Designing a small helical binder for a haloarchaeal acetyltransferase

The target was an acetyltransferase (GNAT) domain-containing protein from Haloferacaceae, and the sequence used may represent only one domain of it. The binding site spanned a pair of helices and the loop between them, with a nonpolar patch bordered by charged, mostly acidic, side chains.

Target sequence: MGTSHDADVRPATGGDLVAVMRLLDAAVLEADAAVVSDRIDEGAVLVADGDGRVVGALVLDADADTAHVDAVAVQTERRGRGIGSALVEAAAASVDGDLTAEFDERVRPFYESLGFDVSAADENSENSDRTRLRGRLRGSR

Starting binder, 82 residues: QTLFELLKSWNDEISFDEFYEKVEKFAKKEHPNIKFDESMRRLFRDVLDEIRKKRARGEDVDDLIYLVIKWFYRSNGIKYKR

A model of the two together, with the target as the first chain:
Amino acid sequence: MGTSHDADVRPATGGDLVAVMRLLDAAVLEADAAVVSDRIDEGAVLVADGDGRVVGALVLDADADTAHVDAVAVQTERRGRGIGSALVEAAAASVDGDLTAEFDERVRPFYESLGFDVSAADENSENSDRTRLRGRLRGSR
Amino acid sequence: QTLFELLKSWNDEISFDEFYEKVEKFAKKEHPNIKFDESMRRLFRDVLDEIRKKRARGEDVDDLIYLVIKWFYRSNGIKYKR
Repeated sequence: MGTSHDADVRPATGGDLVAVMRLLDAAVLEADAAVVSDRIDEGAVLVADGDGRVVGALVLDADADTAHVDAVAVQTERRGRGIGSALVEAAAASVDGDLTAEFDERVRPFYESLGFDVSAADENSENSDRTRLRGRLRGSR
Repeated sequence: QTLFELLKSWNDEISFDEFYEKVEKFAKKEHPNIKFDESMRRLFRDVLDEIRKKRARGEDVDDLIYLVIKWFYRSNGIKYKR
């Protein structure tokens, strides 16, 4: 049985940098290209490849014992097809420990459906217009 | 000449290394403190390769050139207006 989505998830390579940056830019995520390039070299970026095109990306910050999802972006016309879930599931499978993320209330159901334990997050004062949430997915070890 | 015009002049008649040296010299003249590290070199290599591919497909490259300048300036704390 193959995947239930229309794209295959794989680690990003150097040839994916431009496509990843375009996805992040379209999602209004002001990512630093130098940081993303370093993450690709470290094996900390996953892409969803649909028909030879990069249609989704996930960027990890894996400096510590716990990997953090810095960004998830899926091409707008491809949303709702399980690509975001496949990216997060692959990220969880790629790390030895827990996986964390921060997000607003609007995406809470997405992370809860994947098994994240969700709590209130973030005492940074500048972005208090909405509730920020923190999710943690326990690693299987 | 602008950075946009320099990048648009890219073609296969010169090596990436030679062209990137021109980009570095131009950018440092405009912004003497601008940082050129290996991540930026990789970004420009990837973009110039994508420009080659787009041109081979008959596609316009102007938006990609604007994007790479935007990303490059962002890495240096410079806001680029199109």

All complexes described here were computer models, so every outcome was a prediction rather than a measurement.

The binder met the target with its third and fourth helices. On helix 3, S39 and M40 rested against target A34, R42 formed a salt bridge with target D41, and L43 lay against target L17. On helix 4, W71 covered target V18, M21 and R22, with L67 also against that arginine. K70 and R74 both paired with target D25, and S75 hydrogen-bonded to target D32. Each step made substitutions in the best design so far, called the reference, and was judged against it. Residues below belong to the binder unless marked as the target's.

Step 1, R42L, gave a much poorer predicted binder. Leucine could not supply the positive charge that had paired with target D41, and the variant had no reliable placement on the target. The lost salt bridge was a plausible cause, though there were no dependable new contacts to check. The starting design remained the reference.

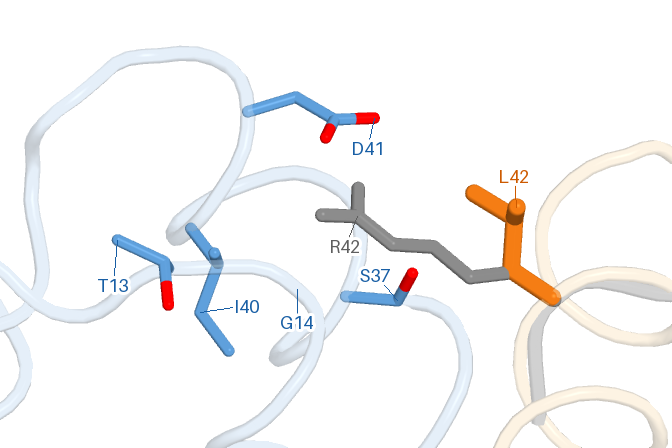
R42L laid onto the earlier pose near target G14, S37 and D41, with the old side chain gray, the new one orange and target residues blue. Only one of the repeated predictions is pictured each time, with dashes for its possible hydrogen bonds; some don't hold up in repeat predictions, and the text doesn't count them.

In step 2, V47A produced a much better predicted binder. Both valine and alanine only grazed target V18, and the contacts changed elsewhere. R42 settled against target G14 and L17, and S39 gained a hydrogen bond to target S37, while L67, W71 and R74 each gave up an interaction. The smaller side chain, which also suits a helix better, may have let helix 3 seat more comfortably. V47A was carried forward.

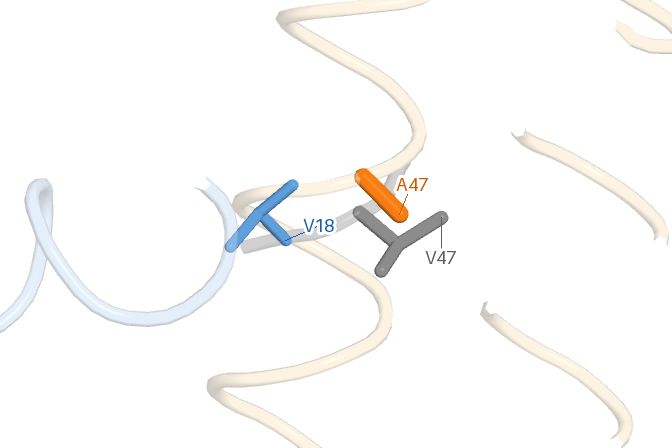
V47A beside target V18.

Step 3 combined A47Y+K70F, and the result was a much poorer predicted binder. No trustworthy pose emerged. Tyrosine may have crowded the spot near target V18, while phenylalanine removed the charge that K70 had offered target D25. Either could have been responsible, and neither was kept.

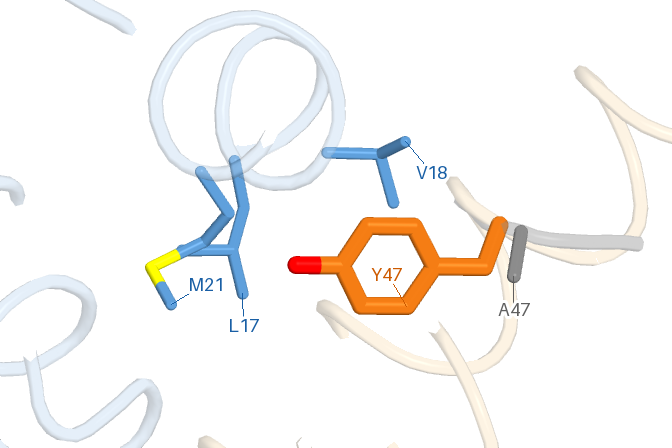
A47Y laid onto the earlier pose, with target L17, V18 and M21.

With R42H in step 4, the design became a poorer predicted binder. Arginine had lain along target G14 and L17, hydrogen-bonded to both the side chain and backbone of target S37, and paired with target D41. Histidine retained only the bond to the serine side chain. Being shorter and mostly uncharged, it probably could not span the same surface, so arginine stayed.

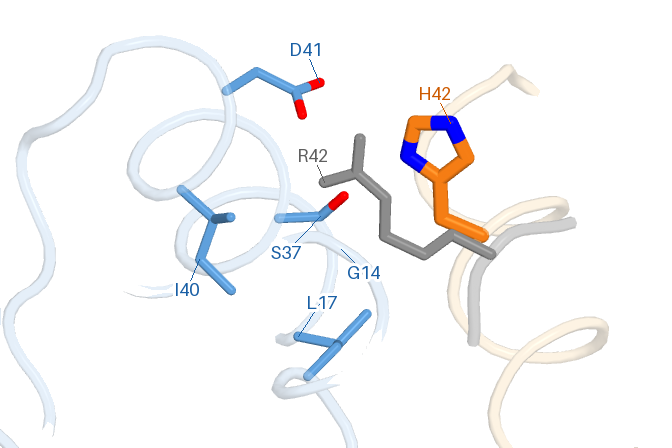
R42H among target G14, L17, S37, I40 and D41.

Step 5 introduced L64W and yielded a much poorer predicted binder. Leucine had only brushed target V18 and R22, and with tryptophan the complex could not be modeled convincingly. The large ring may not have fitted at this edge of the interface. The reference was unchanged.

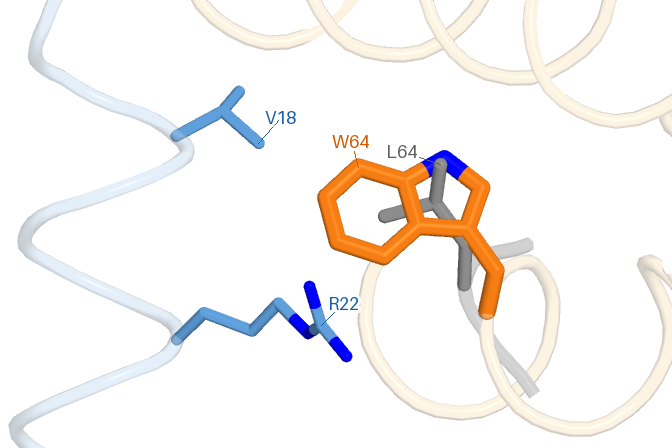
L64W near target V18 and R22.

The pair R42F+L64F, in step 6, made a much poorer predicted binder. F64 did lean on target V18, but F42 merely skimmed target L17 and S37, with none of arginine's polar bonds. D46 also lost its hydrogen bond to the backbone of target V18. The earlier results at position 42 made R42F a likely contributor, although the pair did not separate the two effects. Both were discarded.

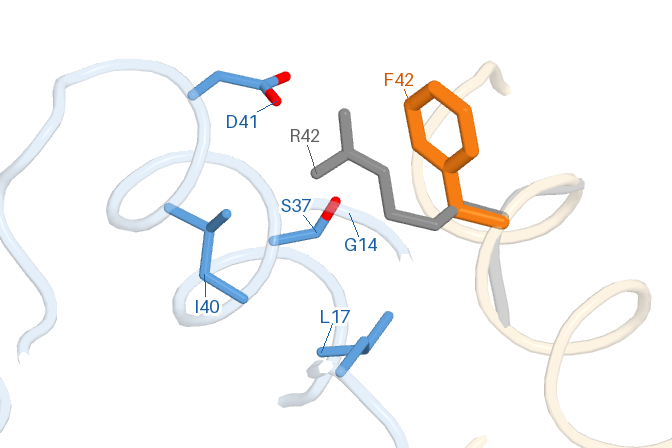
R42F with target G14, L17, S37, I40 and D41.

In step 7, L67V+K70L also gave a much poorer predicted binder. L67 had been only marginally in contact with target D25, whereas K70 had formed a salt bridge with it, and the variant found no dependable pose. Losing that charge could explain the result, but so could valine's weaker preference for helices. The reference stood.

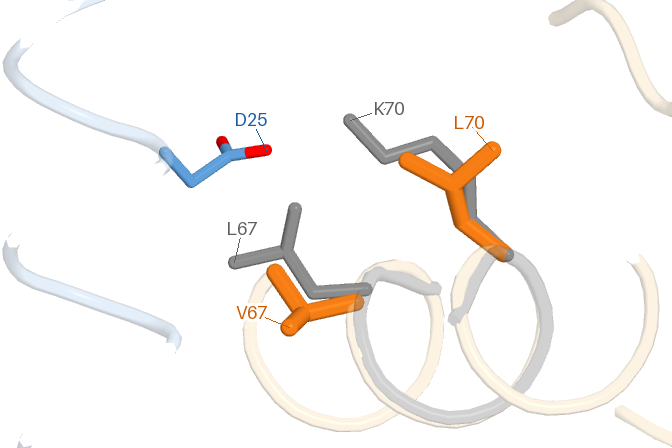
L67V+K70L laid onto the earlier pose beside target D25.

Step 8 tested L67T+S75D, which proved a poorer predicted binder. Threonine made only glancing contact with target R22 and D25. Serine had hydrogen-bonded to target D32 and the backbone of target A34. Aspartate bonded to the backbone of target A33 and A34, but brought its negative charge close to target D32. That repulsion may have outweighed the gains, which included a salt bridge from D63 to target R22, though threonine's share was unknown. The pair was dropped.

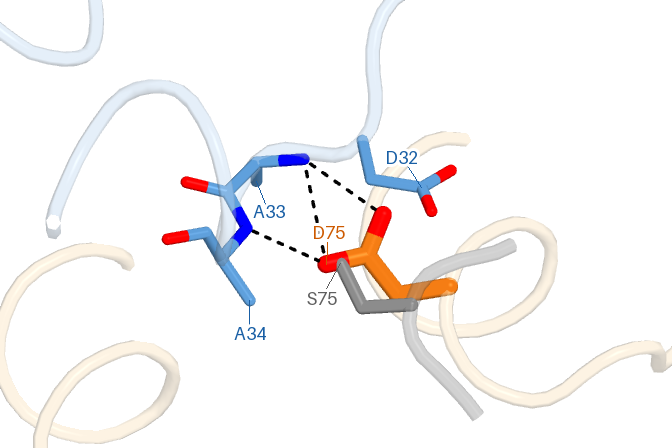
S75D beside target D32, A33 and A34.

After L64H in step 9, the design was neither a better nor a poorer predicted binder. Histidine replaced leucine's faint contacts with a hydrogen bond to target R22, and W71 regained its contact with target V18. The position evidently tolerated a modest polar ring, but an added hydrogen bond can do little more than replace one made to water. L64 was retained.

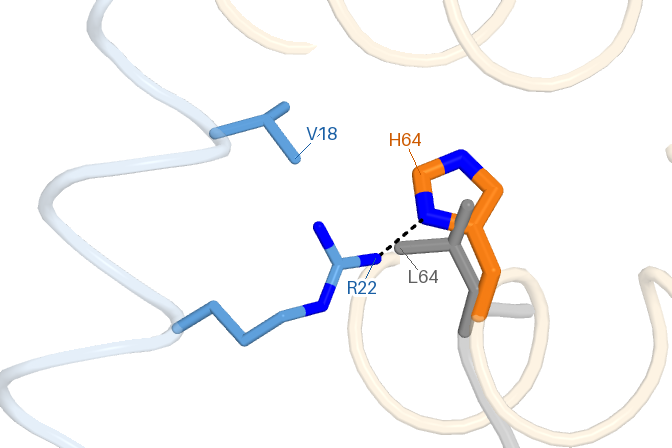
L64H next to target V18 and R22.

Step 10, R42L+L64I, resulted in a much poorer predicted binder. Its position on the target was uncertain, leaving no new contacts to interpret. Leucine could not reproduce arginine's bonds to target S37 and D41, and R42L alone had been similarly costly in the starting design. The result therefore said little about isoleucine at position 64, and neither substitution was kept.

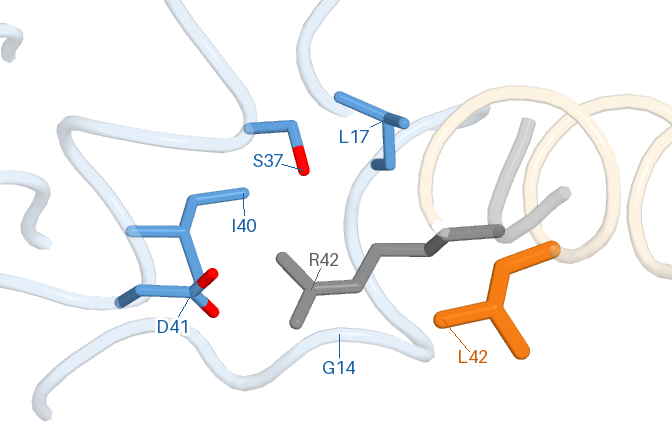
R42L with target G14, L17, S37, I40 and D41.

L67Q, in step 11, made the design a better predicted binder. Where leucine had just reached target D25, glutamine hydrogen-bonded to both target R22 and D25 and lay against the arginine. An amide can donate and accept hydrogen bonds, which probably suited a spot between opposite charges. W71 also gained contact with target V18 and a hydrogen bond to target D25. The reference now carried V47A+L67Q.

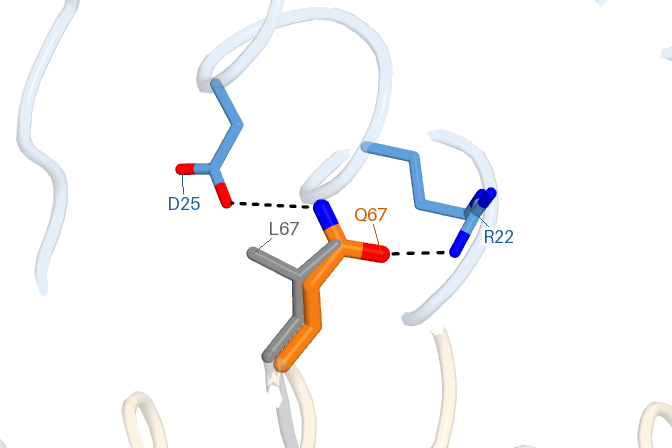
L67Q with target R22 and D25.

Step 12 made the substitution K54E and gave an about equally good predicted binder. Lysine had sat near the like charge of target R22, and glutamate turned this into a salt bridge. However, S39 lost its hydrogen bond to target S37, and Q67 lost its bond to target D25. These changes may have canceled out, and K54 stayed.

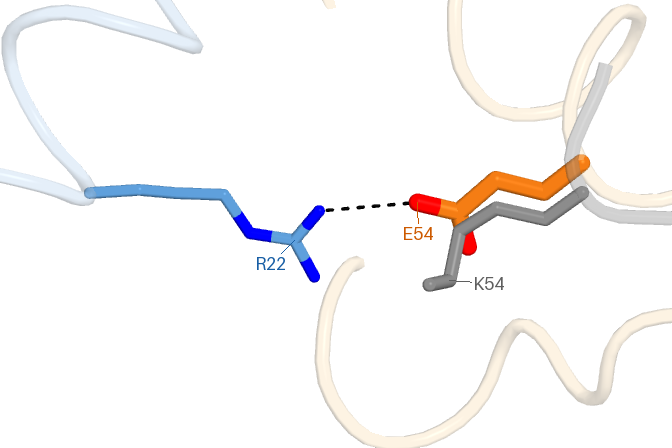
K54E beside target R22.

In step 13, D46R likewise left a comparable predicted binder. Aspartate had rested on target G15 and V18 and hydrogen-bonded to the backbone of target L17 and V18, near the start of a helix where free amide groups welcome a negative charge. R46 instead took up the contacts seen earlier for R42, with target G14, L17, S37 and D41, while R42 paired with target D38. The binder appeared to have shifted into an alternative arrangement of similar merit. D46 was kept.

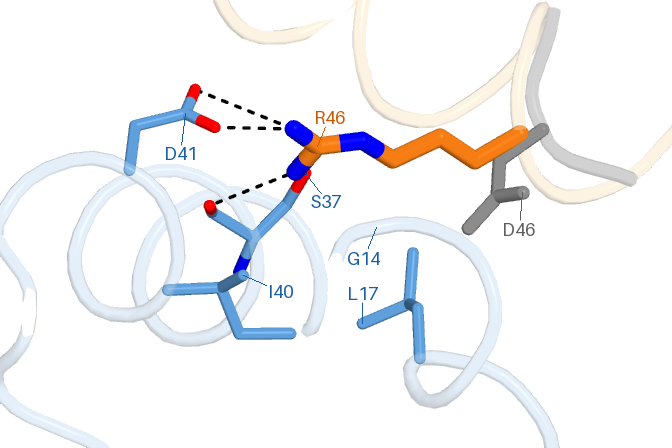
D46R near target G14, L17, S37, I40 and D41, with the old binder laid onto the new pose.

Step 14 brought E50Q+Q67L and a better predicted binder. E50 had made no lasting contact, but glutamine settled against target V18. The restored L67 touched target R22 without glutamine's hydrogen bonds. R42 left target G14 and L17 and added a salt bridge to target D38. This variant differed from the step 2 design only by E50Q, yet surpassed the design that had beaten it, which pointed to E50Q as the useful change. A neutral amide was probably easier than a carboxylate to place against valine on an acidic target. The reference became V47A+E50Q.

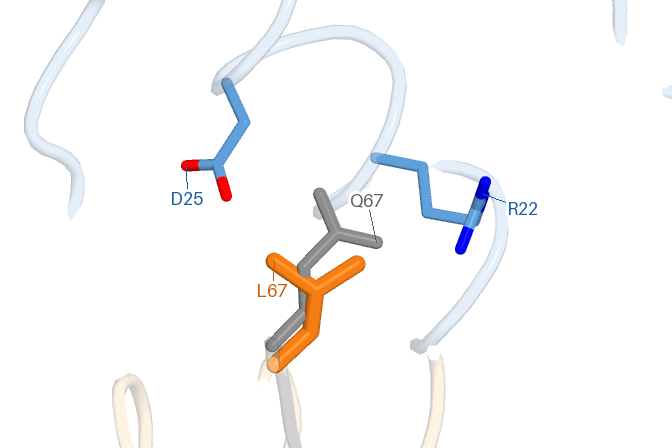
Q67L near target R22 and D25.

With L43I+R74G, step 15 produced a much poorer predicted binder. L43 had lain against target L17, while R74 had paired with target D25, touched target E30 and hydrogen-bonded to the backbone of target A31. The variant had no credible pose. Glycine removed that whole side chain and may have loosened the helix, while isoleucine changed the shape of a nonpolar contact. Their effects could not be separated, and both were set aside.

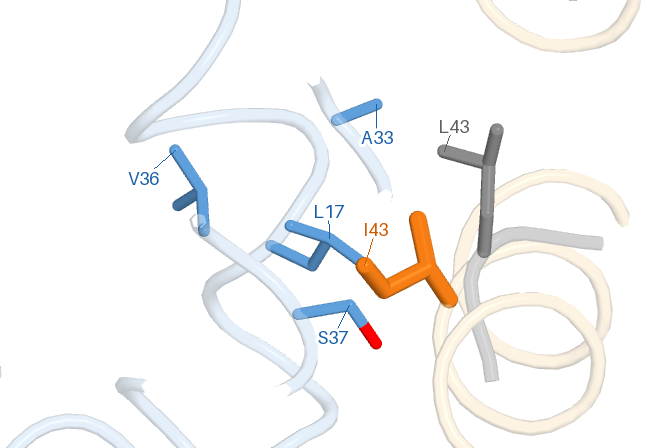
L43I laid onto the earlier pose, with target L17, A33, V36 and S37.

Step 16, K70N+S75N, led to a much poorer predicted binder. N70 made no persistent contact in place of the salt bridge to target D25. N75 kept the hydrogen bond to the backbone of target A34 but lost the one to target D32. Helix 4 thus gave up links to both aspartates, a likely cause, although neither substitution was tested alone. The reference held.

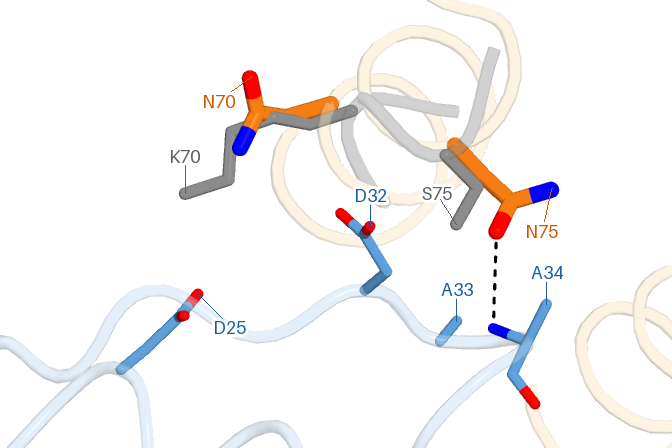
K70N+S75N with target D25, D32, A33 and A34.

In step 17, F72I gave a much poorer predicted binder. Neither side chain had sustained contact with the target, so direct contacts did not explain the result. Elsewhere, S39, M40 and R42 lost interactions with target S37, A34 and D41, respectively. The ring may have supported the binder's own core and so the alignment of its helices. F72 was retained.

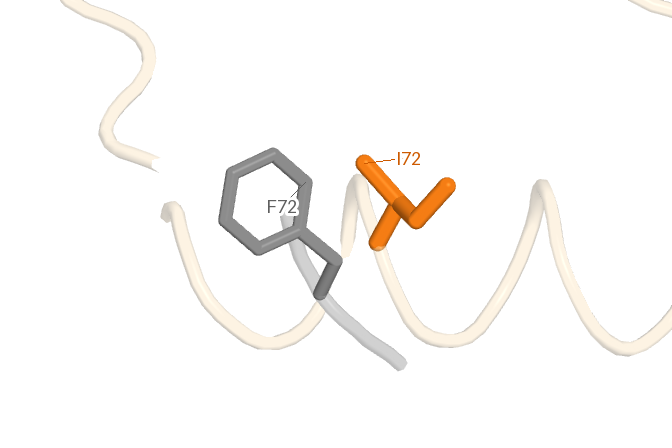
F72I, with no target residue close enough to be drawn.

F44I, in step 18, made a poorer predicted binder. This position also had no regular target contact before or after. R42 lost its salt bridge to target D38 and returned toward target G14 and L17, and S39 lost its backbone hydrogen bond to target S37. An indirect effect through the binder's internal packing was again plausible, and F44 stayed.

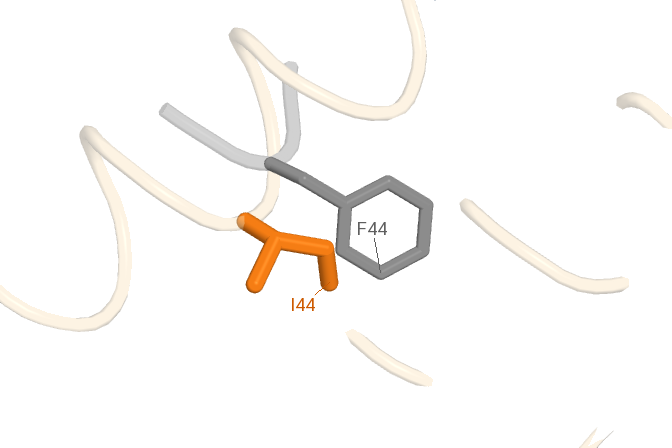
F44I, with no target residue near enough to be shown.

The best design overall was the one from step 14, carrying V47A+E50Q. It was a much better predicted binder than the start, and its interface was modeled with confidence.

Final binder: QTLFELLKSWNDEISFDEFYEKVEKFAKKEHPNIKFDESMRRLFRDALDQIRKKRARGEDVDDLIYLVIKWFYRSNGIKYKR

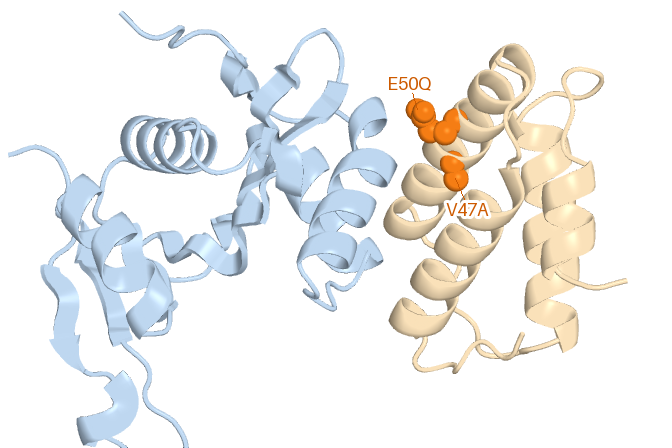
The whole final complex, with the target pale blue, the binder pale orange and the side chains that differ from the start as orange spheres.

For this target, the predictions favored a nonpolar center flanked by positive charges and hydrogen bonds. L43 on target L17 and W71 across target V18, M21 and R22 formed that center, though neither was tested alone. Nearby, they favored a small residue at 47 and neutral glutamine at 50. At the edges, the preferred design had arginine at 42 for target S37, D38 and D41, positive side chains at 70 and 74 for target D25, and serine at 75 for target D32. The evidence was firmest for R42, since 70, 74 and 75 changed only in pairs. Position 67 accepted leucine or glutamine, and glutamine there was never combined with Q50.

The predictions argued against removing those positive charges, putting tryptophan at 64, or replacing F44 or F72 with isoleucine. Less certainly, they disfavored bulk at 47 and an acid at 75. New polar contacts from positions 46, 54 and 64 brought no predicted gain, whereas the largest predicted improvement came from trimming a side chain that scarcely met the target.